The binder covers a patch of the YlxR domain-containing protein where a strand edge lies beside a helical face. The strand offers backbone hydrogen bonds, and the helix presents a mix of aromatic and charged side chains. The binder is a nanobody, numbered sequentially along its chain rather than by an antibody scheme. All structures and outcomes here are model predictions, not experimental results.

Target sequence: MKKRKIPMRKDLLTDTMQPKKELVRIVIDKEKNVSVDPTGKKAGRGAYVSLDPTKIKVAKEKHILDRSLGAKVPDGFYDELYSYVDHQKARKELFGDK

Starting nanobody: QVQLQESGGGLVQAGGSLTLSCAVSGLTDSTYSVGWFRQAPGKEREFVAAIVLIAGNTYYTDSVKGRFTISRDNAKNTVFLQMNSLKPEDTAVYYCAAAVPVISTNYEKPSLYDYWGQGTQVTVSS

Computed backbone of the complex, before any changes:
């Protein structure tokens, strides 16, 4: 019986492959709305970022999500994403993997 | 297990005020957003206001800007909609909703919200 592989995705912040469970999924739907998808189940094209708030600020300056999602992502989204990623990183450090 | 309960609806004269409350249980870490929607008879459900709990940002539909204020009680998982200068056009059933995807470029979209309350009637008489 073949051993199950851990799903891997490209982390846009580091340009490296990382376990999907360590990343935040960002999804764009057919109407070009962009959102964070914690369940992994929302329909649409996905992009993945690690829990690194400092690199989210760099991603904002470089508009990294625009190319990956194929749409202009407003600065306000990156600002809210920073807050979310910072919170999730702190929570993980306090309580572990959940 | 997640439950939203609206309260504070009622009958009020035009120009009056009401405060709606939305009590959220089953979501504990403030990584969600709360929206208020309303639906008048024969109309589609429409966005009123939203608050992004992790960031504190608020959003309003144009017709309520300057009249309605969304806020939260920091000690309780309760979100408020203060409605001032009410008009007959504000008459509707008001629903609160919660979105586990806490960050979005469009909080006006009902499909963003995973959990919904049962609604509270607001009637504004002229």
């Amino acid at each position: 019986m073949k051993k199950r592989k851990i799903p891997m995705r490209k982390d846009l912040l580091t340009d490296t492959m990382q376990p999907k469970k360590e990343l935040v999924r960002i999804v764009i739907d057919k109407e070009k709305n962009v959102s964070v998808d914690p369940t992994g189940k929302k329909a649409g094209r996905g992009a993945y970022v690690s829990l690194d708030p400092t690199k989210i600020k760099v991603a904002k300056e470089k508009h990294i999500l625009d190319r990956s999602l194929g749409a202009k992502v407003p600065d306000g989204f990156y600002d809210e994403l920073y807050s979310y990623v910072d919170h999730q990183k702190a929570r993980k450090e306090l309580f572990g993997d959940k | 297990q997640v439950q939203l309960q609206e309260s504070g609806g009622g009958l009020v004269q035009a120009g009056g005020s009401l405060t709606l409350s939305c009590a959220v249980s089953g979501l504990t870490d403030s990584t969600y957003s709360v929206g208020w929607f309303r639906q008048a008879p024969g109309k589609e459900r429409e966005f009123v206001a939203a608050i992004v709990l992790i960031a504190g940002n608020t959003y309003y539909t144009d017709s309520v800007k300057g009249r309605f204020t969304i806020s939260r009680d920091n000690a309780k998982n309760t979100v408020f909609l203060q409605m001032n200068s009410l008009k007959p056009e504000d008459t509707a059933v008001y629903y609160c909703a919660a979105a586990v995807p806490v960050i979005s470029t469009n909080y006006e979209k009902p499909s963003l919200y995973d959990y919904w309350g049962q609604g509270t009637q607001v009637t504004v008489s002229s």

At the start, the nanobody's CDR3 runs along the target's strand, with Ile103 and Thr105 pairing backbone to backbone with target Val36 and Val34. Binder Asn57, Tyr59 and Tyr107 hydrogen-bond to Glu80 on the target's helix, and CDR1 reaches further along it to His87 and Arg91. Each mutant is made from the best design so far and compared with it.

The first mutant, T31L+S104R+T105V+K109R, is far less likely to bind, by the model. It has no reliable pose, so only the old contacts can be read. Binder Thr31 lay against target Tyr84 and His87, Ser104 and Thr105 hydrogen-bonded to the target's Val34 backbone, and Lys109 formed a salt bridge with target Glu31. Losing both CDR3 hydroxyls may loosen the strand pairing, though no swap is isolated.

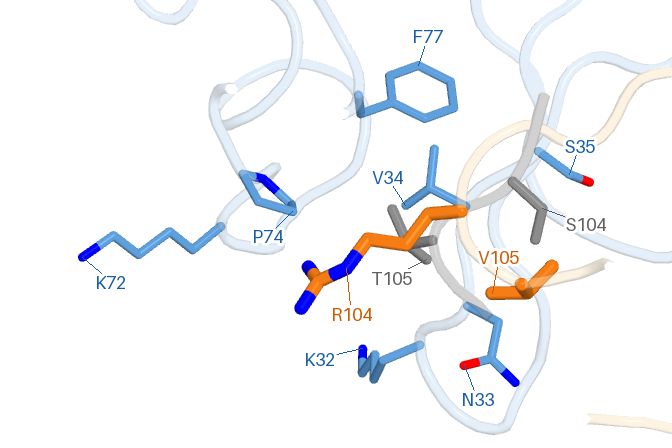
T105V and S104R are overlaid on the earlier pose near target Asn33, Val34, Ser35 and Phe77, with old side chains gray, new ones orange and target residues blue. The close-ups each come from a single predicted structure, whose polar contacts are dashed; some don't hold up in repeat predictions, and the text doesn't count them.

N57K, in CDR2, is superior by the score and becomes the best design so far. The asparagine hydrogen-bonded to target Glu80 and rested against it, whereas the lysine only grazes Gly76 and Glu80. The contacts do not explain the gain, although a positive charge near this acidic stretch of helix may help.

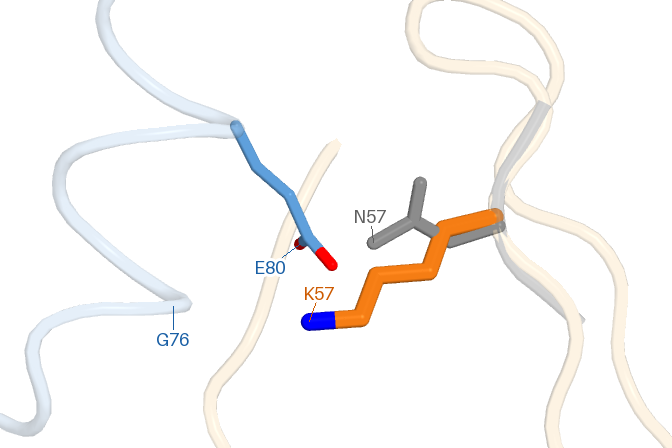
N57K is shown with target Gly76 and Glu80.

The predicted effect of K57N+V100I+S104T+E108R is negative. Binder Asn57 regains its bond to target Glu80, and Thr104 keeps the bond to the Val34 backbone while adding one to target Ser35. Binder position 100 loses a faint contact with target Pro38, and position 108 has no lasting contact either way. Added hydrogen bonds thus do not guarantee a better design; undoing the helpful lysine may be part of the cost.

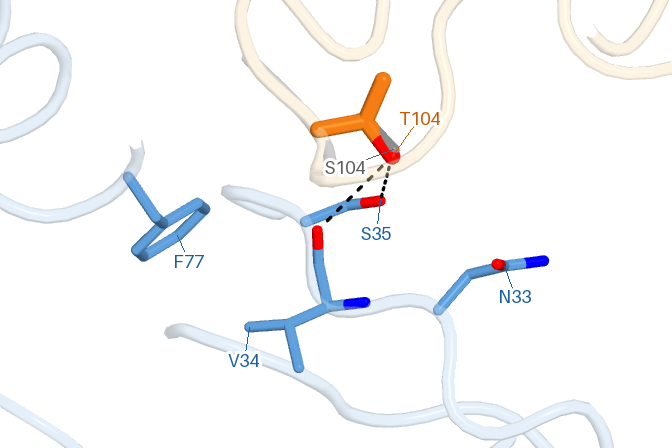
S104T appears beside target Asn33, Val34, Ser35 and Phe77.

T105F+K109T is predicted to be severely damaging, and the model cannot place it with confidence. Binder Thr105 fitted against target Val34, Pro74 and Phe77, where a phenyl ring is probably too large and cannot hydrogen-bond. Threonine at binder position 109 also lacks the charge that paired with target Glu31, so either swap could be responsible.

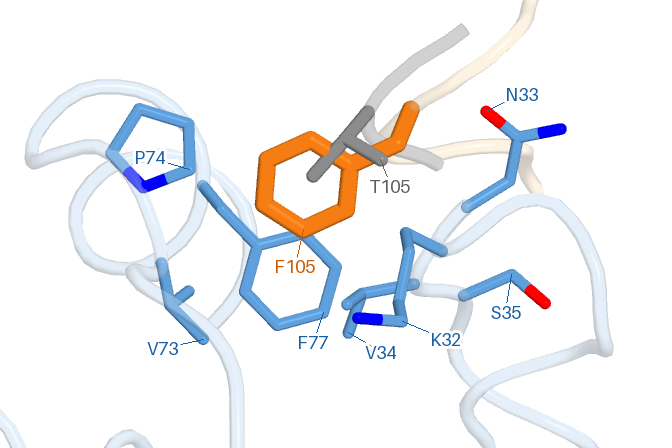
T105F is overlaid on the earlier pose among target Val34, Val73, Pro74 and Phe77.

With K57M+Y59R+K109S+L112T, the design is markedly inferior by the score. Binder Met57 lies against target Glu80, and Arg59 replaces the tyrosine's hydrogen bond to it with a salt bridge. However, Ser109 only brushes target Glu31, binder Val52 leaves Glu80, and Ser104 loses its bond to the Val34 backbone. Binder position 112 stays off the interface. The new salt bridge apparently cannot offset the losses on both strand and helix.

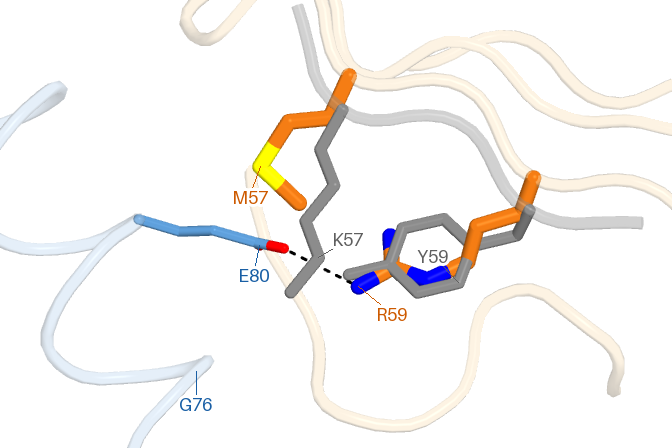
K57M and Y59R are drawn with target Gly76 and Glu80.

I54L+K57N+P101N+S104T is predicted to be advantageous, and all its swaps are carried forward. Binder Leu54 meets target His87 as isoleucine did, while Asn57 now bonds to the Gly76 backbone as well as Glu80. Binder position 101 gives up target Lys42 for light contact with Pro38 and Tyr84, and Thr104 keeps serine's contacts. Nearby, binder Val102 leaves target Val36 and Tyr84, and Ile103 trades Leu81 for Tyr84. Since K57N and S104T also appeared in an inferior mutant, their companions seem to matter, perhaps by changing how the loops sit.

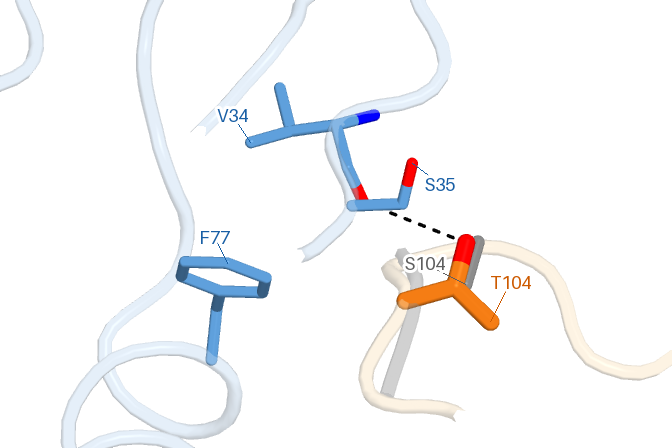
S104T is shown next to target Val34, Ser35 and Phe77.

S30F+Y107L has a strongly negative predicted effect. Binder Tyr107 both hydrogen-bonded to target Glu80 and leaned on it, and leucine does neither. In CDR1, Phe30 loses serine's slight contact with target His87. The tyrosine had the more substantial role, making its loss the likelier cause.

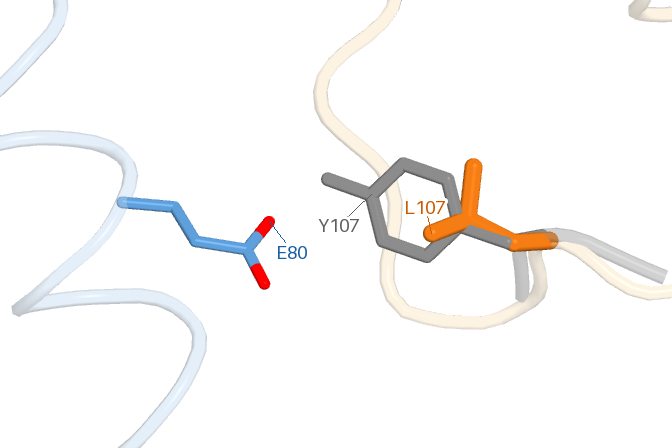
Y107L is drawn with target Glu80.

Y107W alone makes the nanobody less likely to bind, by the model. Tryptophan keeps an aromatic ring but only skims target Glu80, and the hydrogen bond is gone. This suggests that the position needs tyrosine's shape and well-placed hydroxyl more than aromatic bulk.

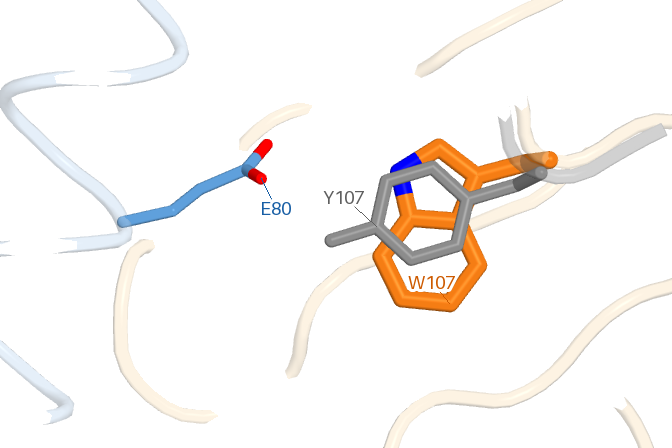
Y107W is drawn with target Glu80.

By the score, D29Q+N101V+T105W+K109T is far inferior. No dependable pose emerges. Binder Asp29 and Asn101 had only light contacts, whereas Thr105 held the target's strand and Lys109 paired with target Glu31. Crowding by tryptophan and loss of the salt bridge are both plausible causes.

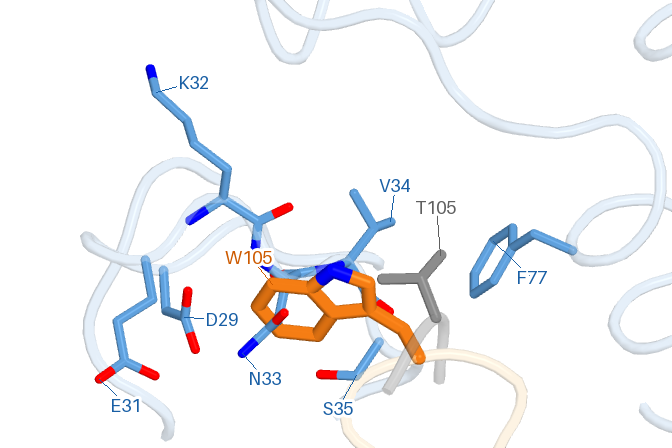
T105W is overlaid on the earlier pose near target Lys32, Asn33, Val34 and Phe77.

S30D+T31S+V52F+T105R is predicted to be highly damaging, and its placement is uncertain too. The CDR1 swaps alter residues beside target His87, Phe52 adds bulk where valine met target Glu80, and Arg105 puts a long, charged chain in threonine's largely nonpolar site. Binder Lys109 is intact here, which strengthens the suspicion on position 105 without isolating it.

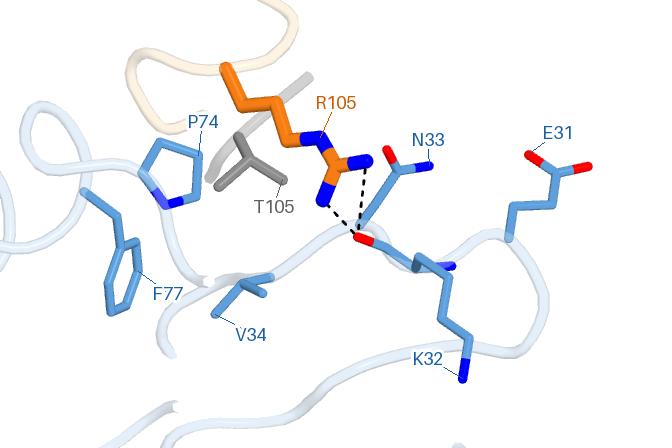
T105R is shown with target Asn33, Val34, Pro74 and Phe77.

For D29Q+Y59A, the predicted effect is sharply negative. Binder Gln29 loses aspartate's glancing contacts with target His87, Arg91 and Phe95. Binder Ala59 cannot reach target Glu80, which the tyrosine bonded to and lay against. Losing that partner for Glu80 probably matters more, though removing a negative charge near Arg91 may contribute.

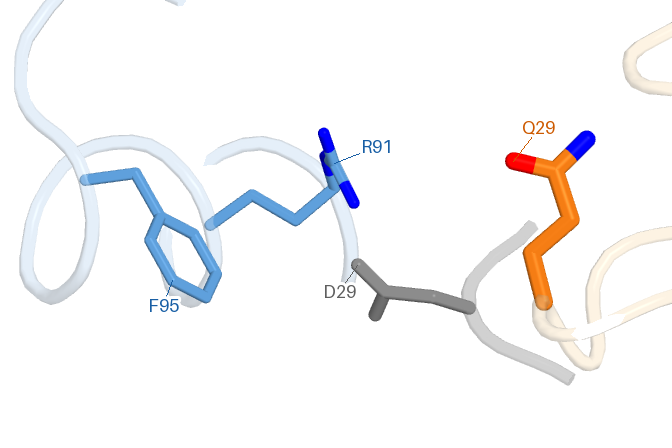
D29Q appears with target Arg91 and Phe95.

The model rates L54I+A55S+N101P+P110E much less likely to bind. Binder Ile54 touches more of the target's helix, adding Ser83 and Tyr84 to His87, and Pro101 returns to target Lys42. But Ser55 sits more loosely against target Glu80 than alanine did, and binder Asn57 loses its bond to the Gly76 backbone. Binder Glu110 makes no lasting contact. A less favorable seating of CDR2 may explain the drop.

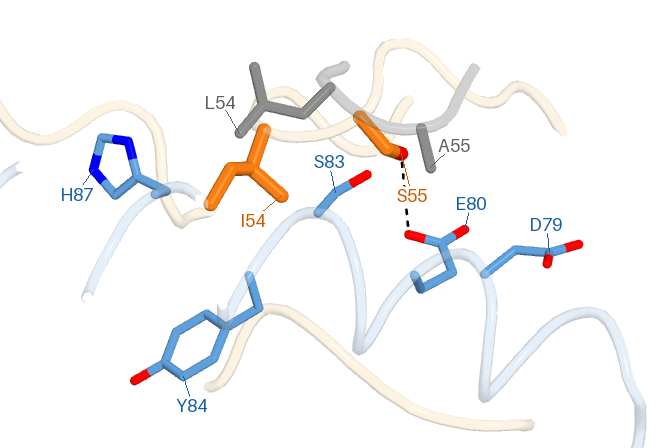
L54I and A55S are shown with target Glu80, Ser83, Tyr84 and His87.

V100P+I103V is predicted to be tolerated, with about the same score, and is not carried forward. Binder position 100 stays clear of the target. Val103 keeps isoleucine's backbone bond to target Val36 and its packing against Val36, Phe77, Glu80 and Tyr84, so a slightly smaller branched side chain seems sufficient.

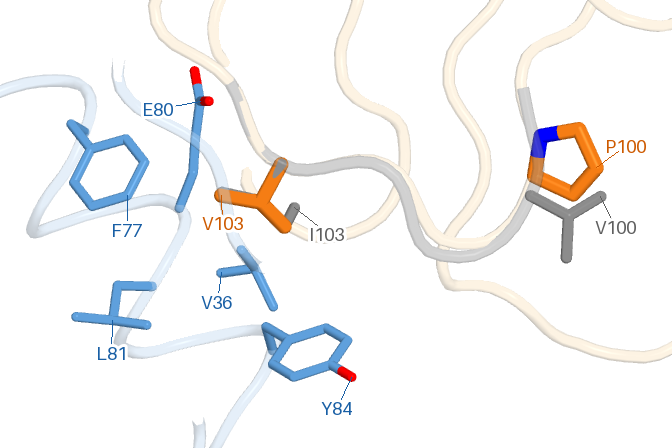
I103V and V100P are shown with target Val36, Phe77, Glu80 and Tyr84.

V52D+L54I+I103F+Y107I is heavily inferior by the score. Without a trustworthy pose, the causes can only be inferred. Binder Asp52 would put a negative charge beside target Glu80, Ile107 cannot supply tyrosine's hydrogen bond, and Phe103 may overfill the space between strand and helix. L54I also alters the residue against target His87.

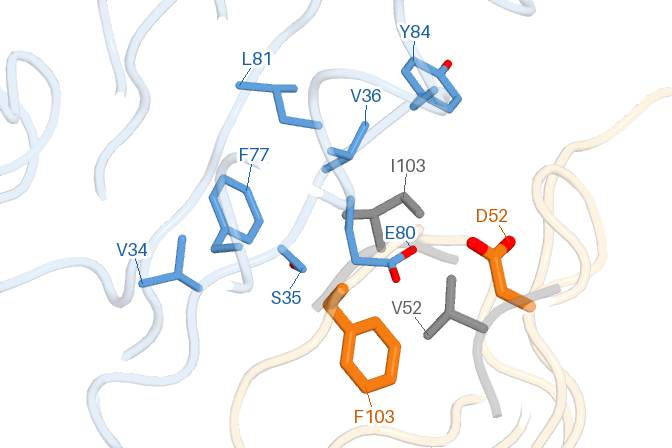
I103F and V52D are drawn with target Val36, Phe77, Glu80 and Tyr84.

L54I+N57T+N101P+S111R is much less likely to bind, by the model, which finds no convincing pose. Binder Thr57 may be too short for asparagine's bonds to target Gly76 and Glu80, while Ser111 was off the interface. This mutant again restores the starting Ile54 and Pro101, hinting that leucine and asparagine suit the design better, though neither is tested alone.

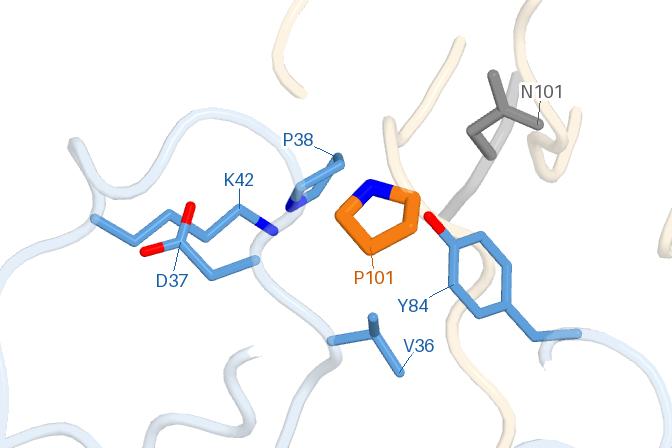
N101P is shown with target Val36, Pro38, Lys42 and Tyr84.

The predicted effect of I103V+P110E is positive, and both swaps are kept. Binder Val103 retains isoleucine's contacts, and position 110 has no lasting target contact before or after, so the interface does not explain the gain. I103V was part of a neutral mutant earlier, which points tentatively to Glu110, perhaps through loop flexibility or charge. Yet P110E also appeared in a far inferior mutant, so context matters.

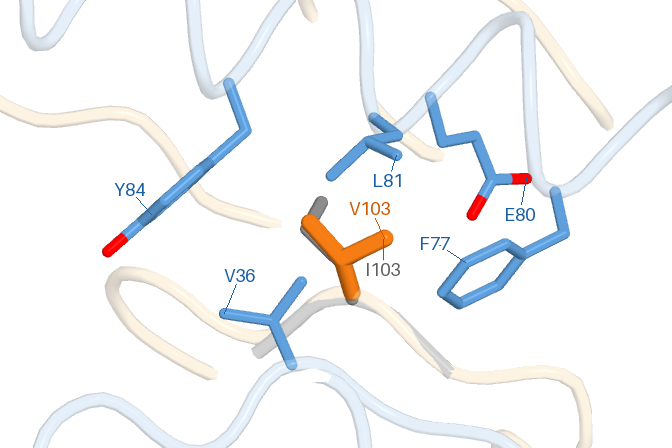
I103V is shown among target Val36, Phe77, Glu80, Leu81 and Tyr84.

This last mutant is the best overall, far superior to the start by the score and with a confidently predicted interface. It differs from the start by I54L+P101N+I103V+S104T+P110E, position 57 having returned to asparagine.

Final nanobody: QVQLQESGGGLVQAGGSLTLSCAVSGLTDSTYSVGWFRQAPGKEREFVAAIVLLAGNTYYTDSVKGRFTISRDNAKNTVFLQMNSLKPEDTAVYYCAAAVNVVTTNYEKESLYDYWGQGTQVTVSS

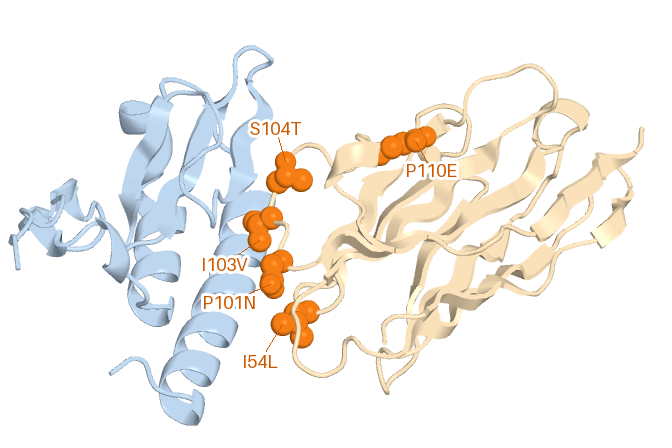
The whole final complex has the target in pale blue, the binder in pale orange and the side chains that differ from the start as orange spheres.

The predictions favor a CDR3 that pairs with the target's strand at Val34 and Val36. Binder position 103 suits valine or isoleucine against target Val36, Phe77 and Tyr84. Position 104 suits serine or threonine, and position 105 threonine, which both bonds to the strand and fits against target Pro74 and Phe77. Binder Lys109 completes this side, forming salt bridges with the target's Asp29 and Glu31 in the final design.

On the helix, the predictions favor surrounding target Glu80 with hydrogen-bond donors, namely binder Tyr59, Tyr107 and Asn57, although lysine also serves at 57. Small nonpolar residues at binder positions 52 and 55 rest against the same glutamate, and Leu54 covers target His87.

The changes to avoid are replacing Thr105, Lys109 or either of those tyrosines, and probably adding bulk at 103 or negative charge beside target Glu80. Among these, only the cost at Tyr107 is shown by a single swap; the rest is inferred from combinations.